# An Antibody Fv on an AsnC-Type Regulator: A Case Study in Interface Chemistry

The target is an AsnC-type transcriptional regulator from Eubacteriales, possibly a single domain of it. The binder is an antibody Fv, with residues numbered sequentially along VH and VL.

Target sequence: MDITDYKIIEILQEEGRISMKDLGKIVGLTSPAVSERVKRLEEAGVIEGYKAIVNPNALGRVIKAFVHISLPSNKYNEFIESARKDPRIVECHHITGDDCSVLKVIVKDMYELEEVIDSIKKVGSTKTNVILSTPIQSKSIL

Starting design: VH: QVQLVQSGAEVKKPGASVKVSCKASGYTFTSFNLSWVRQAPGQGLEWMGVILTDGKTRYAQKLQGRVTMTTDTSTSTAYMELRSLRSDDTAVYYCARLELFFIDVWGQGTTVTVSS VL: DIQMTQSPSSLSASVGDRVTITCRASEDVANVLSWYQQKPGKAPKLLIYAIYQQHTGVPSRFSGSGSGTDFTLTISSLQPEDFATYYCQQQFRGPTFGQGTKLEIK

Structure prediction before any mutation:
């Protein structure tokens, strides 16, 4: 990857819907040339995709929490399949330690959070931290 | 000003019902959950239940089956009805607004006395 | 239900004293723990939420600490207006209050 590729990646992390015309203008390339570079970055797996960033508060989902879970090894895959279907669980990270994962949960109130926790406690243990604020939500990794 | 103004004191006999009202003002009523808390004479605070912004309710286990919490969004008023009253239901009843997970505004309290 | 146990049930102190009140939960409360002050004949008022966070307008002499199941409210230098009953509350699972701690003038 050259310096132009890094600049393209940095811009796309901030303006994911930028036109190839405007992106080319910033980095000093024609629309076809910058489009070809973006395509190569996508094909190489450097750019993994594009998604809308949704404000949970606008959907009334104002409570966010990290839920640390400990599950028996033989229950992990079943849990992950259940979590994929649960719209309240938005991230799951398998972390170091025996049968340890961290979930990010986004729900409308503390009572819906309790429902999520109770469902997990049927098969494992939990420790929960409610997120008070998110001063840094996302930013360029460059 | 955010305010919760409750209905007046009530005297009831055992077996009767009581319905306490809580009128909200100074904020968007439908944006906050409301909880009810009671306090018997000389005793501590006891959580009774909550009515959520979507109309769902959760009640303390010991009150399940005897309590109903409702709202009227057109008048910004919450109600708590306690049925089959007993002498140990004598208490001051508070409505309380939840800011996320903590109570930030309390009503002035409603004294309910249950005596024969 | 999560049981909240306060200690002591009552205490006497003098103006200027440093006072601590403890609250113990029977299980994890996700650090969703609040402290309230109640004066006779009045509704309670919020002091501290989420263990450490002072509510707006609360004097800096009030502070909270703790984690897990053990929590403390500290008043660093008592004032005459601080003589009241104090309650902890967890609001994680089926909200429950501690039994209260009455703080009296010595």
């Amino acid at each position: 990857m050259d310096i132009t590729d890094y600049k393209i990646i940095e811009i796309l992390q901030e303006e994911g819907r930028i036109s190839m015309k405007d992106l080319g203008k910033i980095v000093g390339l024609t629309s076809p040339a910058v489009s070809e570079r973006v395509k190569r970055l996508e094909e190489a797996g450097v750019i993994e995709g594009y998604k809308a960033i949704v404000n949970p508060n606008a959907l009334g989902r104002v409570i966010k929490a990290f839920v640390h879970i400990s599950l028996p090894s033989n229950k992990y895959n079943e849990f992950i399949e259940s979590a994929r279907k649960d719209p309240r669980i938005v991230e799951c990270h398998h972390i170091t330690g025996d049968d340890c994962s961290v979930l990010k949960v986004i729900v409308k109130d503390m009572y819906e959070l309790e429902e999520v926790i109770d469902s997990i406690k049927k098969v494992g243990s939990t420790k929960t931290n409610v997120i008070l604020s998110t001063p840094i939500q996302s930013k360029s990794i460059l | 000003q955010v305010q919760l103004v409750q209905s007046g004191a009530e005297v009831k006999k055992p077996g009767a019902s009581v319905k306490v009202s809580c009128k909200a003002s100074g904020y968007t009523f439908t944006s906050f959950n409301l909880s009810w808390v009671r306090q018997a004479p000389g005793q501590g605070l006891e959580w009774m239940g909550v009515i959520l912004t979507d109309g769902k309710t959760r009640y303390a286990q010991k009150l399940q089956g005897r309590v109903t919490m409702t709202t009227d969004t057109s008048t910004s008023t919450a109600y708590m009805e306690l049925r089959s009253l007993r002498s140990d239901d004598t208490a001051v009843y508070y409505c309380a607004r939840l800011e996320l997970f903590f109570i930030d505004v309390w009503g002035q309290g409603t004294t309910v006395t249950v005596s024969s | 239900d999560i049981q909240m146990t306060q200690s002591p049930s009552s205490l006497s102190a003098s103006v200027g004293d440093r006072v601590t009140i403890t609250c113990r939960a029977s299980e994890d409360v996700a650090n969703v723990l609040s402290w309230y002050q109640q004066k006779p004949g009045k509704a309670p008022k919020l002091l501290i939420y989420a263990i450490y966070q002072q509510h707006t307008g609360v004097p800096s002499r009030f502070s909270g600490s703790g984690s897990g199941t053990d929590f403390t409210l500290t008043i660093s230098s008592l004032q005459p207006e601080d003589f009241a009953t104090y309650y902890c509350q967890q609001q994680f699972r089926g909200p429950t209050f501690g039994q209260g701690t009455k703080l009296e003038i010595k």

No binding was measured for this study; structures and effects alike are computed.

## The site

The target's epitope centers on a helix running from Met110 to Lys121. Beside it lie strand residues Ile63, Thr126 to Thr128 and Val130, and loop residues including Val62, Lys108, Asp109 and Leu132. It is greasy in the middle and charged at the edges.

In the starting model, VH Phe101 and VL Phe92 filled the greasy center. At the rim, VH Asp54 paired with target Lys108, VH Arg58 with Glu115 and VL Arg93 with Asp118. Each variant below was built on the best design so far.

## VH p.Val50Leu, VH p.Leu52Pro and VL p.Pro95Arg

VH Val50 and Leu52, both in CDR-H2, lay against target Tyr111, and Leu52 also reached Asp109. VL Pro95, in CDR-L3, touched Tyr111 from the other chain.

When these mutations were introduced into the starting design, predicted binding was left essentially unchanged, and the start was kept. Leu50 still met Tyr111, Pro52 lost its contacts, and Arg95 added a hydrogen bond to Tyr111. That bond may have offset the losses, which included the VH Arg58 salt bridge.

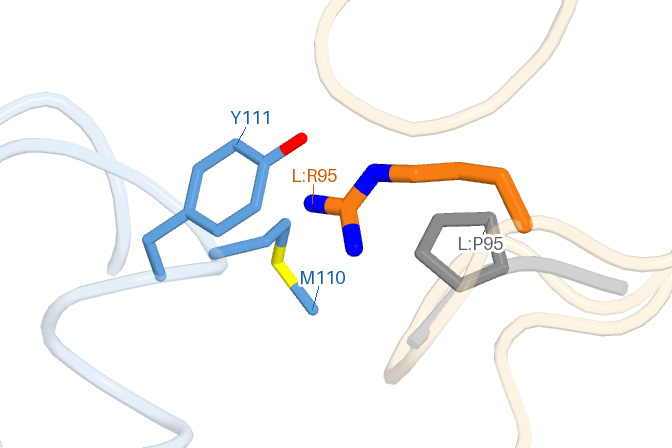
Close-up of VL p.Pro95Arg near target Met110 and Tyr111, with the old side chain in gray, the new one in orange and the target's residues in blue. In every panel, a dashed line is a polar contact in that particular model; only those that persist from model to model count as bonds in the text.

## VH p.Val50Arg, VH p.Leu52Lys and VL p.Phe92Asn

The same two CDR-H2 positions received positive charges. In CDR-L3, Asn replaced VL Phe92, which had been buried among target Met110, Leu113, Ile117 and Thr128.

Predicted effect on affinity of the three mutations together: strongly detrimental. The starting design remained the reference. The modelled complex was too uncertain for its contacts to be read, but a small polar Asn probably suits a greasy pocket poorly.

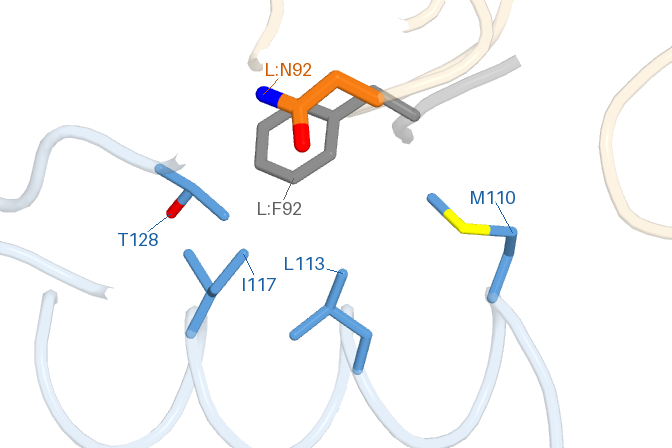
Close-up of VL p.Phe92Asn with target Met110, Leu113, Ile117 and Thr128.

## VH p.Arg58Lys, VH p.Glu99Leu and VL p.Pro95Ser

VH Arg58, in CDR-H2, covered target Tyr111 and paired with Glu115. VH Glu99, in CDR-H3, had no lasting contact, while VL Pro95 touched Tyr111.

Incorporating these mutations was predicted not to alter affinity, so the start was retained. Lys58 stayed on Tyr111 and paired with Glu114 instead. Leu99 remained idle and Ser95 lost its contact. The positive charge kept at position 58 may explain the tolerance.

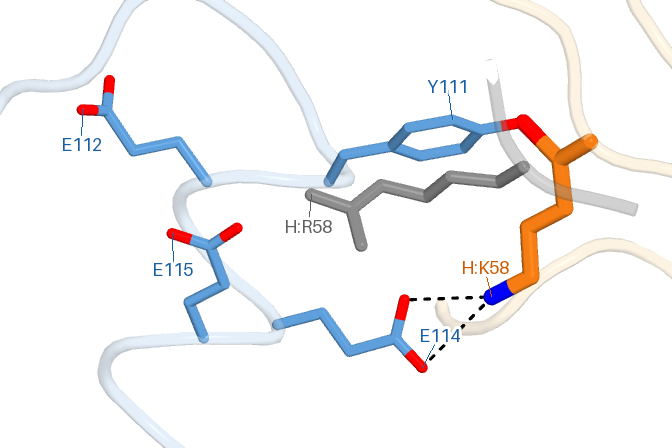
Close-up of VH p.Arg58Lys with target Tyr111, Glu112, Glu114 and Glu115.

## VH p.Phe101His, VL p.Phe92Gln and VL p.Pro95Tyr

VH Phe101, in CDR-H3, sat against target Met110, Val130 and Leu132. VL Phe92 occupied the neighboring pocket around Met110 and Ile117, and VL Pro95 rested on Tyr111.

Our model estimated that this combination diminished binding, and the start was carried forward. No reliable pose emerged. Two polar replacements at greasy positions are a plausible cause, though the mutations cannot be separated.

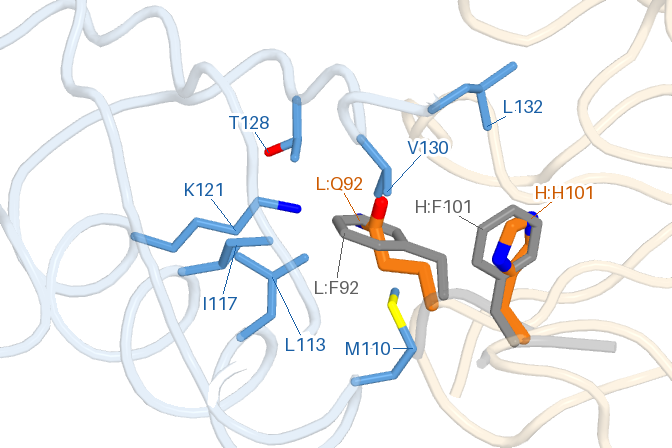
Close-up of VH p.Phe101His and VL p.Phe92Gln with target residues including Met110, Ile117, Val130 and Leu132.

## VH p.Arg58Pro, VL p.Val32Leu and VL p.Phe92Ile

VH Arg58 again supplied its salt bridge to target Glu115. VL Val32, in CDR-L1, touched Met110 and Val130, beside the pocket holding VL Phe92.

With all three mutations in the starting design, predicted binding stayed about level, and the start was kept. Pro58 held Tyr111 without the salt bridge, and Leu32 kept both of Val32's contacts. Ile92 kept Met110 and Leu113 but lost Ile117 and Thr128. Both light-chain replacements remained hydrophobic, which may be why they were tolerated.

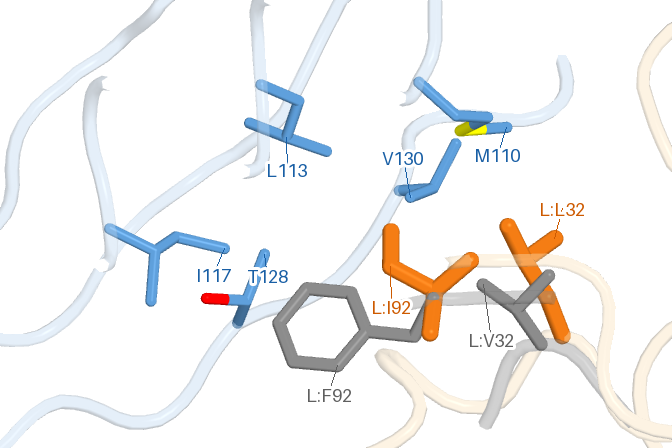
Close-up of VL p.Phe92Ile and VL p.Val32Leu with target Met110, Leu113, Ile117, Thr128 and Val130.

## VH p.Asp54Thr, VH p.Phe101Ser and VL p.Asp28Val

VH Asp54, in CDR-H2, formed a salt bridge with target Lys108. VH Phe101 filled its greasy contact with Met110, Val130 and Leu132, and VL Asp28, in CDR-L1, grazed Thr126 to Thr128.

Predicted effect on affinity: severely detrimental for the trio. The starting design stayed in place. The new contacts could not be modelled with confidence. Thr cannot replace the charge of Asp, and Ser offers little hydrophobic surface, so either loss could have contributed.

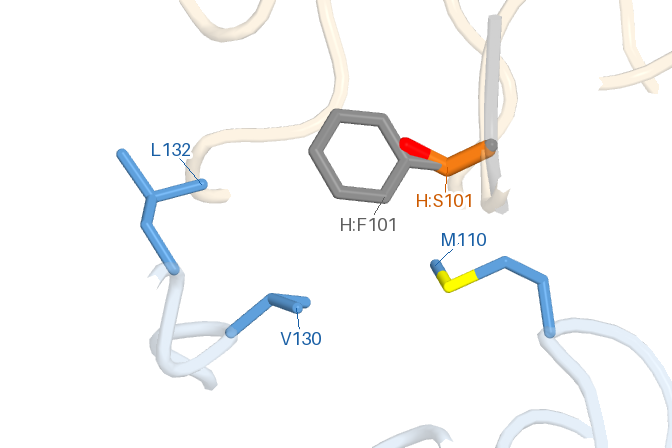
Close-up of VH p.Phe101Ser, laid onto the earlier design's pose, with target Met110, Val130 and Leu132.

## VH p.Ser31Asp, VL p.Gln53Glu and VL p.Phe92Trp

VH Ser31, in CDR-H1, made no steady contact. VL Gln53, in CDR-L2, touched target Leu132, and VL Phe92 lay among Met110, Leu113, Ile117 and Thr128.

Incorporating these mutations was predicted to boost affinity, and all three were carried forward. Trp92 kept every Phe92 contact except Leu113, Glu53 stayed on Leu132, and Asp31 only brushed Val62. Elsewhere, VH Arg58 gained a salt bridge with Asp109, a likely contributor, although no single mutation can claim the gain.

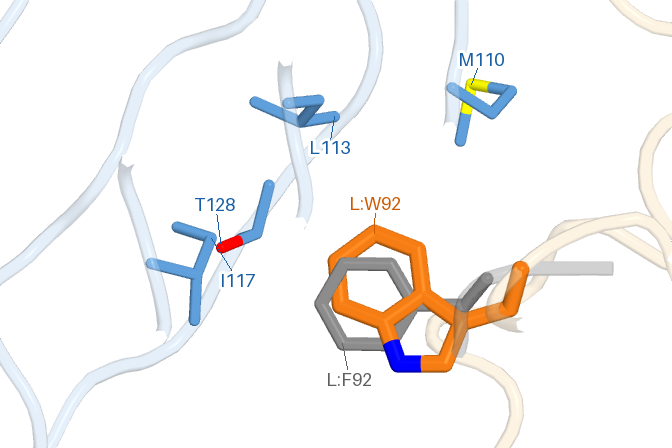
Close-up of VL p.Phe92Trp with target Met110, Leu113, Ile117 and Thr128.

## VH p.Asp54Gln, VH p.Leu100Trp and VL p.Trp92Val

In the best design so far, VH Asp54 still paired with target Lys108, VH Leu100 in CDR-H3 met Leu132, and VL Trp92 spanned Met110, Ile117 and Thr128.

Our model estimated that these mutations weakened binding, so the best design was unchanged. Gln54 had no steady contact, and Val92 made only glancing ones. Trp100 gained a hydrogen bond to the backbone of Val62 and touched Ile63 and Leu132. Those additions apparently did not repay the lost charge pair and aromatic surface.

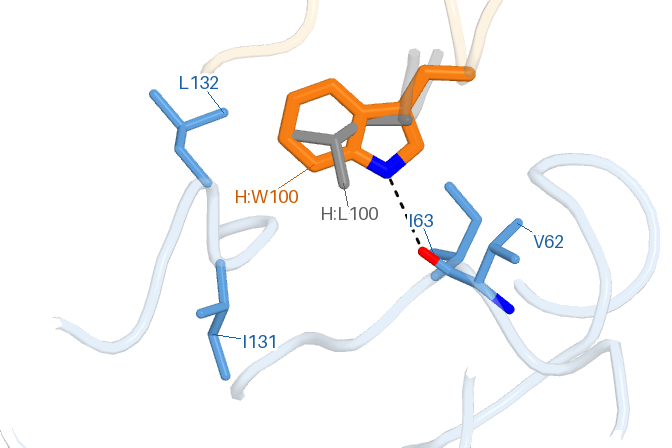
Close-up of VH p.Leu100Trp with target Val62, Ile63, Ile131 and Leu132.

## VH p.Thr53Leu, VH p.Asp54Ser and VL p.Arg93Gly

VH Thr53 grazed target Gly60, next to the Asp54 salt bridge with Lys108. VL Arg93, in CDR-L3, paired with Glu114 and Asp118 despite the like charge of nearby Lys121.

When these mutations entered the best design so far, predicted binding fell sharply, and they were dropped. No dependable pose was available. The variant removed a charged side chain from each chain, and losing those pairings is the likeliest reason.

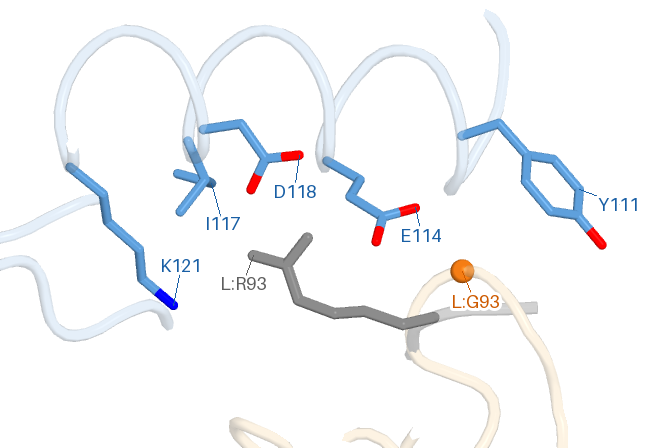
Close-up of VL p.Arg93Gly with target Tyr111, Glu114, Ile117, Asp118 and Lys121.

## VH p.Leu52Ser, VH p.Arg58Lys and VL p.Val32Thr

VH Leu52 lay on target Asp109, VH Arg58 paired with Asp109 and covered Tyr111, and VL Val32 touched Met110.

Predicted effect on affinity: detrimental, leaving the best design as it was. Ser52 formed a hydrogen bond to Asp109, but Lys58 kept only Tyr111, and Thr32 barely met Met110 and Val130. The lost salt bridge at position 58 may have mattered.

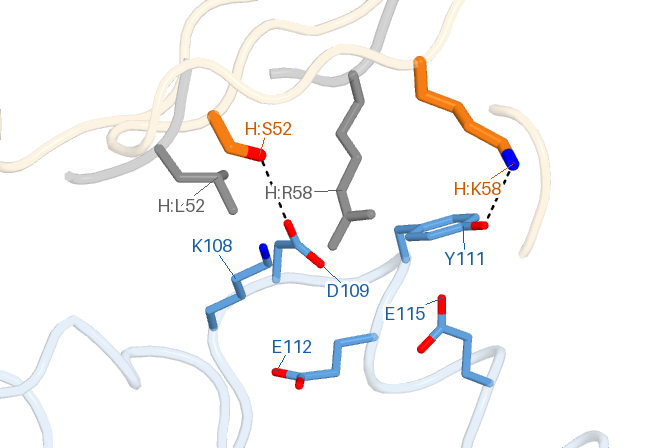
Close-up of VH p.Arg58Lys and VH p.Leu52Ser with target residues including Lys108, Asp109, Tyr111 and Glu115.

## VH p.Leu52Thr, VL p.Ala30Glu and VL p.Val32Thr

VH Leu52 and VL Val32 were as before, on target Asp109 and Met110. VL Ala30, in CDR-L1, only skimmed Thr128.

Incorporating this set was predicted to leave affinity about the same, and none of it was adopted. Thr52 still lay on Asp109, Glu30 made a hydrogen bond to the backbone of Thr128, and Thr32 touched its neighbors lightly. The new bond may have balanced the weaker contact at VL position 32.

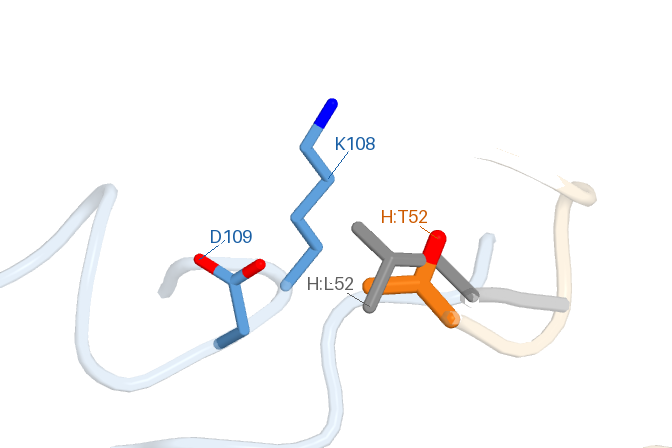
Close-up of VH p.Leu52Thr with target Lys108 and Asp109.

## VH p.Leu100Trp, VL p.Glu53Leu and VL p.Arg93Val

VH Leu100 and VL Glu53 both touched target Leu132, while VL Arg93 held its salt bridges to Glu114 and Asp118.

Our model estimated that this variant bound less well, and the best design was retained. Trp100 again reached Val62, Ile63 and Leu132, but Leu53 only grazed Leu132 and Val93 only grazed Glu114. An uncharged Val cannot replace Arg93's salt bridges, a probable part of the loss.

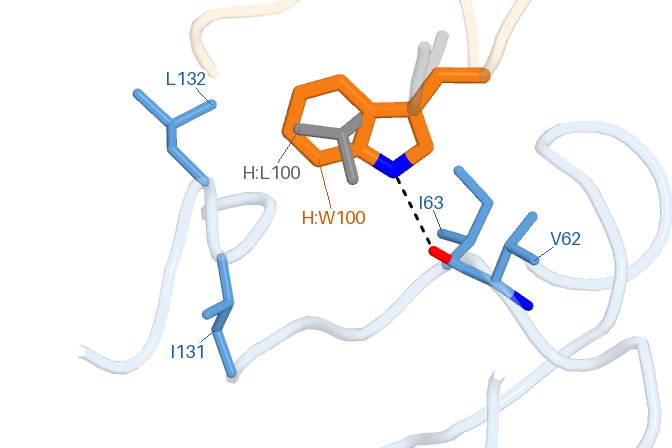
Close-up of VH p.Leu100Trp, from the variant with VL p.Glu53Leu and VL p.Arg93Val, with target Val62, Ile63, Ile131 and Leu132.

## VH p.Arg58Met, VH p.Leu100Val and VH p.Phe101Tyr

VH Arg58 paired with target Asp109, VH Leu100 met Leu132, and VH Phe101 covered Met110, Val130 and Leu132.

With these three mutations in the best design so far, predicted binding was far weaker, and the design was not updated. The pose was too uncertain to show which change did the damage. Met58 gave up a charge and Tyr101 put a hydroxyl into greasy surroundings; either could have hurt.

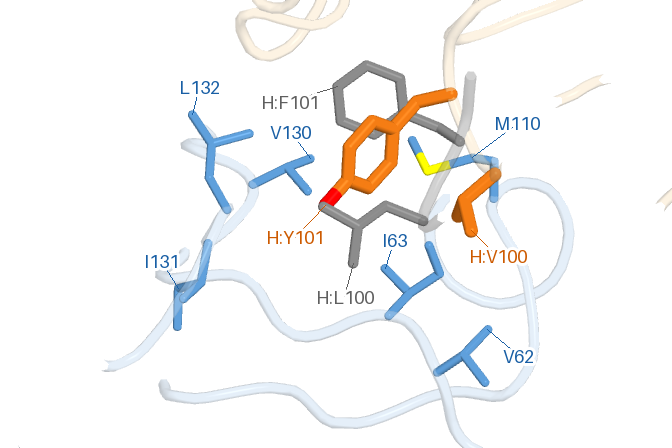
Close-up of VH p.Phe101Tyr and VH p.Leu100Val with target residues including Ile63, Met110, Val130 and Leu132.

## VL p.Ala30Glu, VL p.Gln54Leu and VL p.Gln91Ala

VL Ala30 skimmed target Thr128. VL Gln54, in CDR-L2, had no steady contact, and VL Gln91, in CDR-L3, just reached Met110.

Predicted effect on affinity: beneficial, and all three mutations were carried forward. Glu30 made a hydrogen bond to the backbone of Thr128, while positions 54 and 91 contacted the target no more than before. The bond may have helped, but it had also appeared in a variant with no predicted gain, so the contacts do not fully explain the result.

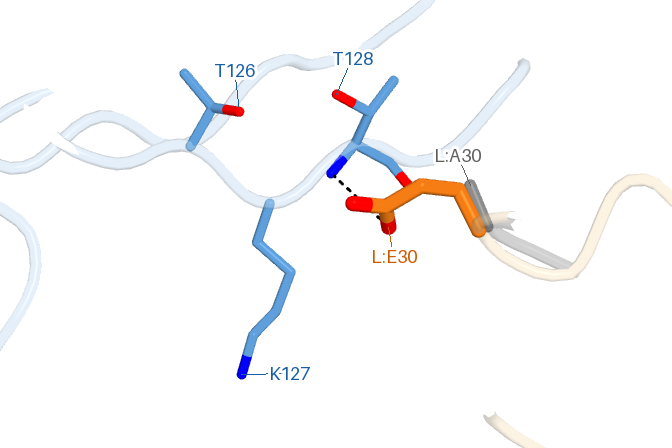
Close-up of VL p.Ala30Glu with target Thr126, Lys127 and Thr128.

## VH p.Asp54Pro, VH p.Leu100Met and VL p.Val32Ile

VH Asp54 paired with target Lys108, VH Leu100 touched Leu132, and VL Val32 lay on Met110.

Incorporating these mutations was predicted to reduce affinity, and the best design stood. Met100 added Ile63 and Ile32 added Val130, but Pro54 lost touch with the target and the VH Arg58 salt bridge disappeared. Losing charge pairs probably outweighed the extra greasy contact.

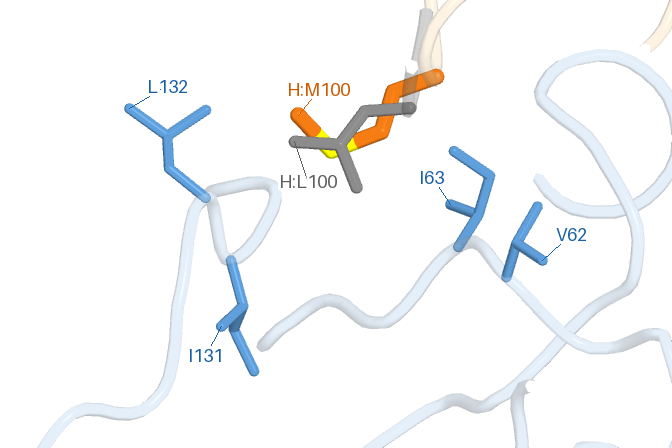
Close-up of VH p.Leu100Met with target Val62, Ile63, Ile131 and Leu132.

## The final design

The best design overall carried VH Asp31 and VL Glu30, Glu53, Leu54, Ala91 and Trp92. It was predicted to bind far better than the start, with moderate confidence in its modelled interface.

Final design: VH: QVQLVQSGAEVKKPGASVKVSCKASGYTFTDFNLSWVRQAPGQGLEWMGVILTDGKTRYAQKLQGRVTMTTDTSTSTAYMELRSLRSDDTAVYYCARLELFFIDVWGQGTTVTVSS VL: DIQMTQSPSSLSASVGDRVTITCRASEDVENVLSWYQQKPGKAPKLLIYAIYELHTGVPSRFSGSGSGTDFTLTISSLQPEDFATYYCQQAWRGPTFGQGTKLEIK

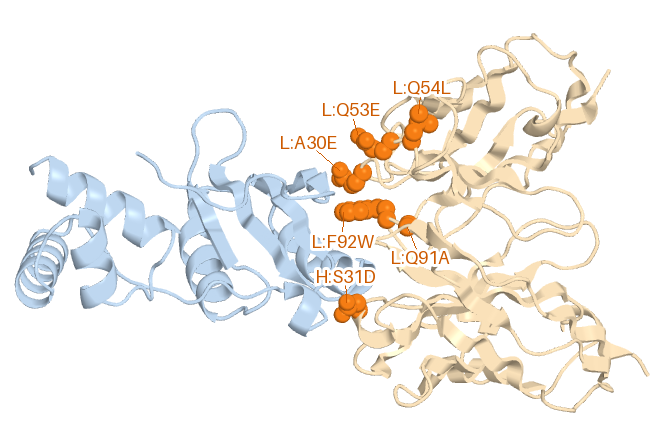
The whole final complex, with the target in pale blue, the binder in pale orange, and the side chains that differ from the start as orange spheres.

## What this target wants from a binder

The predictions favor a greasy center held by both chains. At VL position 92, facing target Met110 and Ile117, they favor a large hydrophobic side chain: Trp was in the improved design and Ile was tolerated, while variants with Asn, Gln or Val fared worse. At VH position 101, Phe is the safest choice, since variants with His, Ser or Tyr all lost ground. Leu at VH position 100 also outlasted Trp, Val and Met, though always alongside other changes.

Around that center, the predictions favor matched charges. Asp at VH position 54 suits target Lys108, and every variant replacing it declined. Arg at VL position 93 suits Glu114 and Asp118, and both variants without it declined. Glu at VL position 30 can reach the backbone of Thr128, with a less certain benefit.

Other positions looked more forgiving. VH position 58 accepted Lys or Pro in some combinations, VH position 52 accepted Pro or Thr, and VL position 95 accepted Arg or Ser. What to avoid is polar side chains in the greasy center and the loss of charged partners at its rim. Because mutations always came in groups, these remain patterns to test one at a time.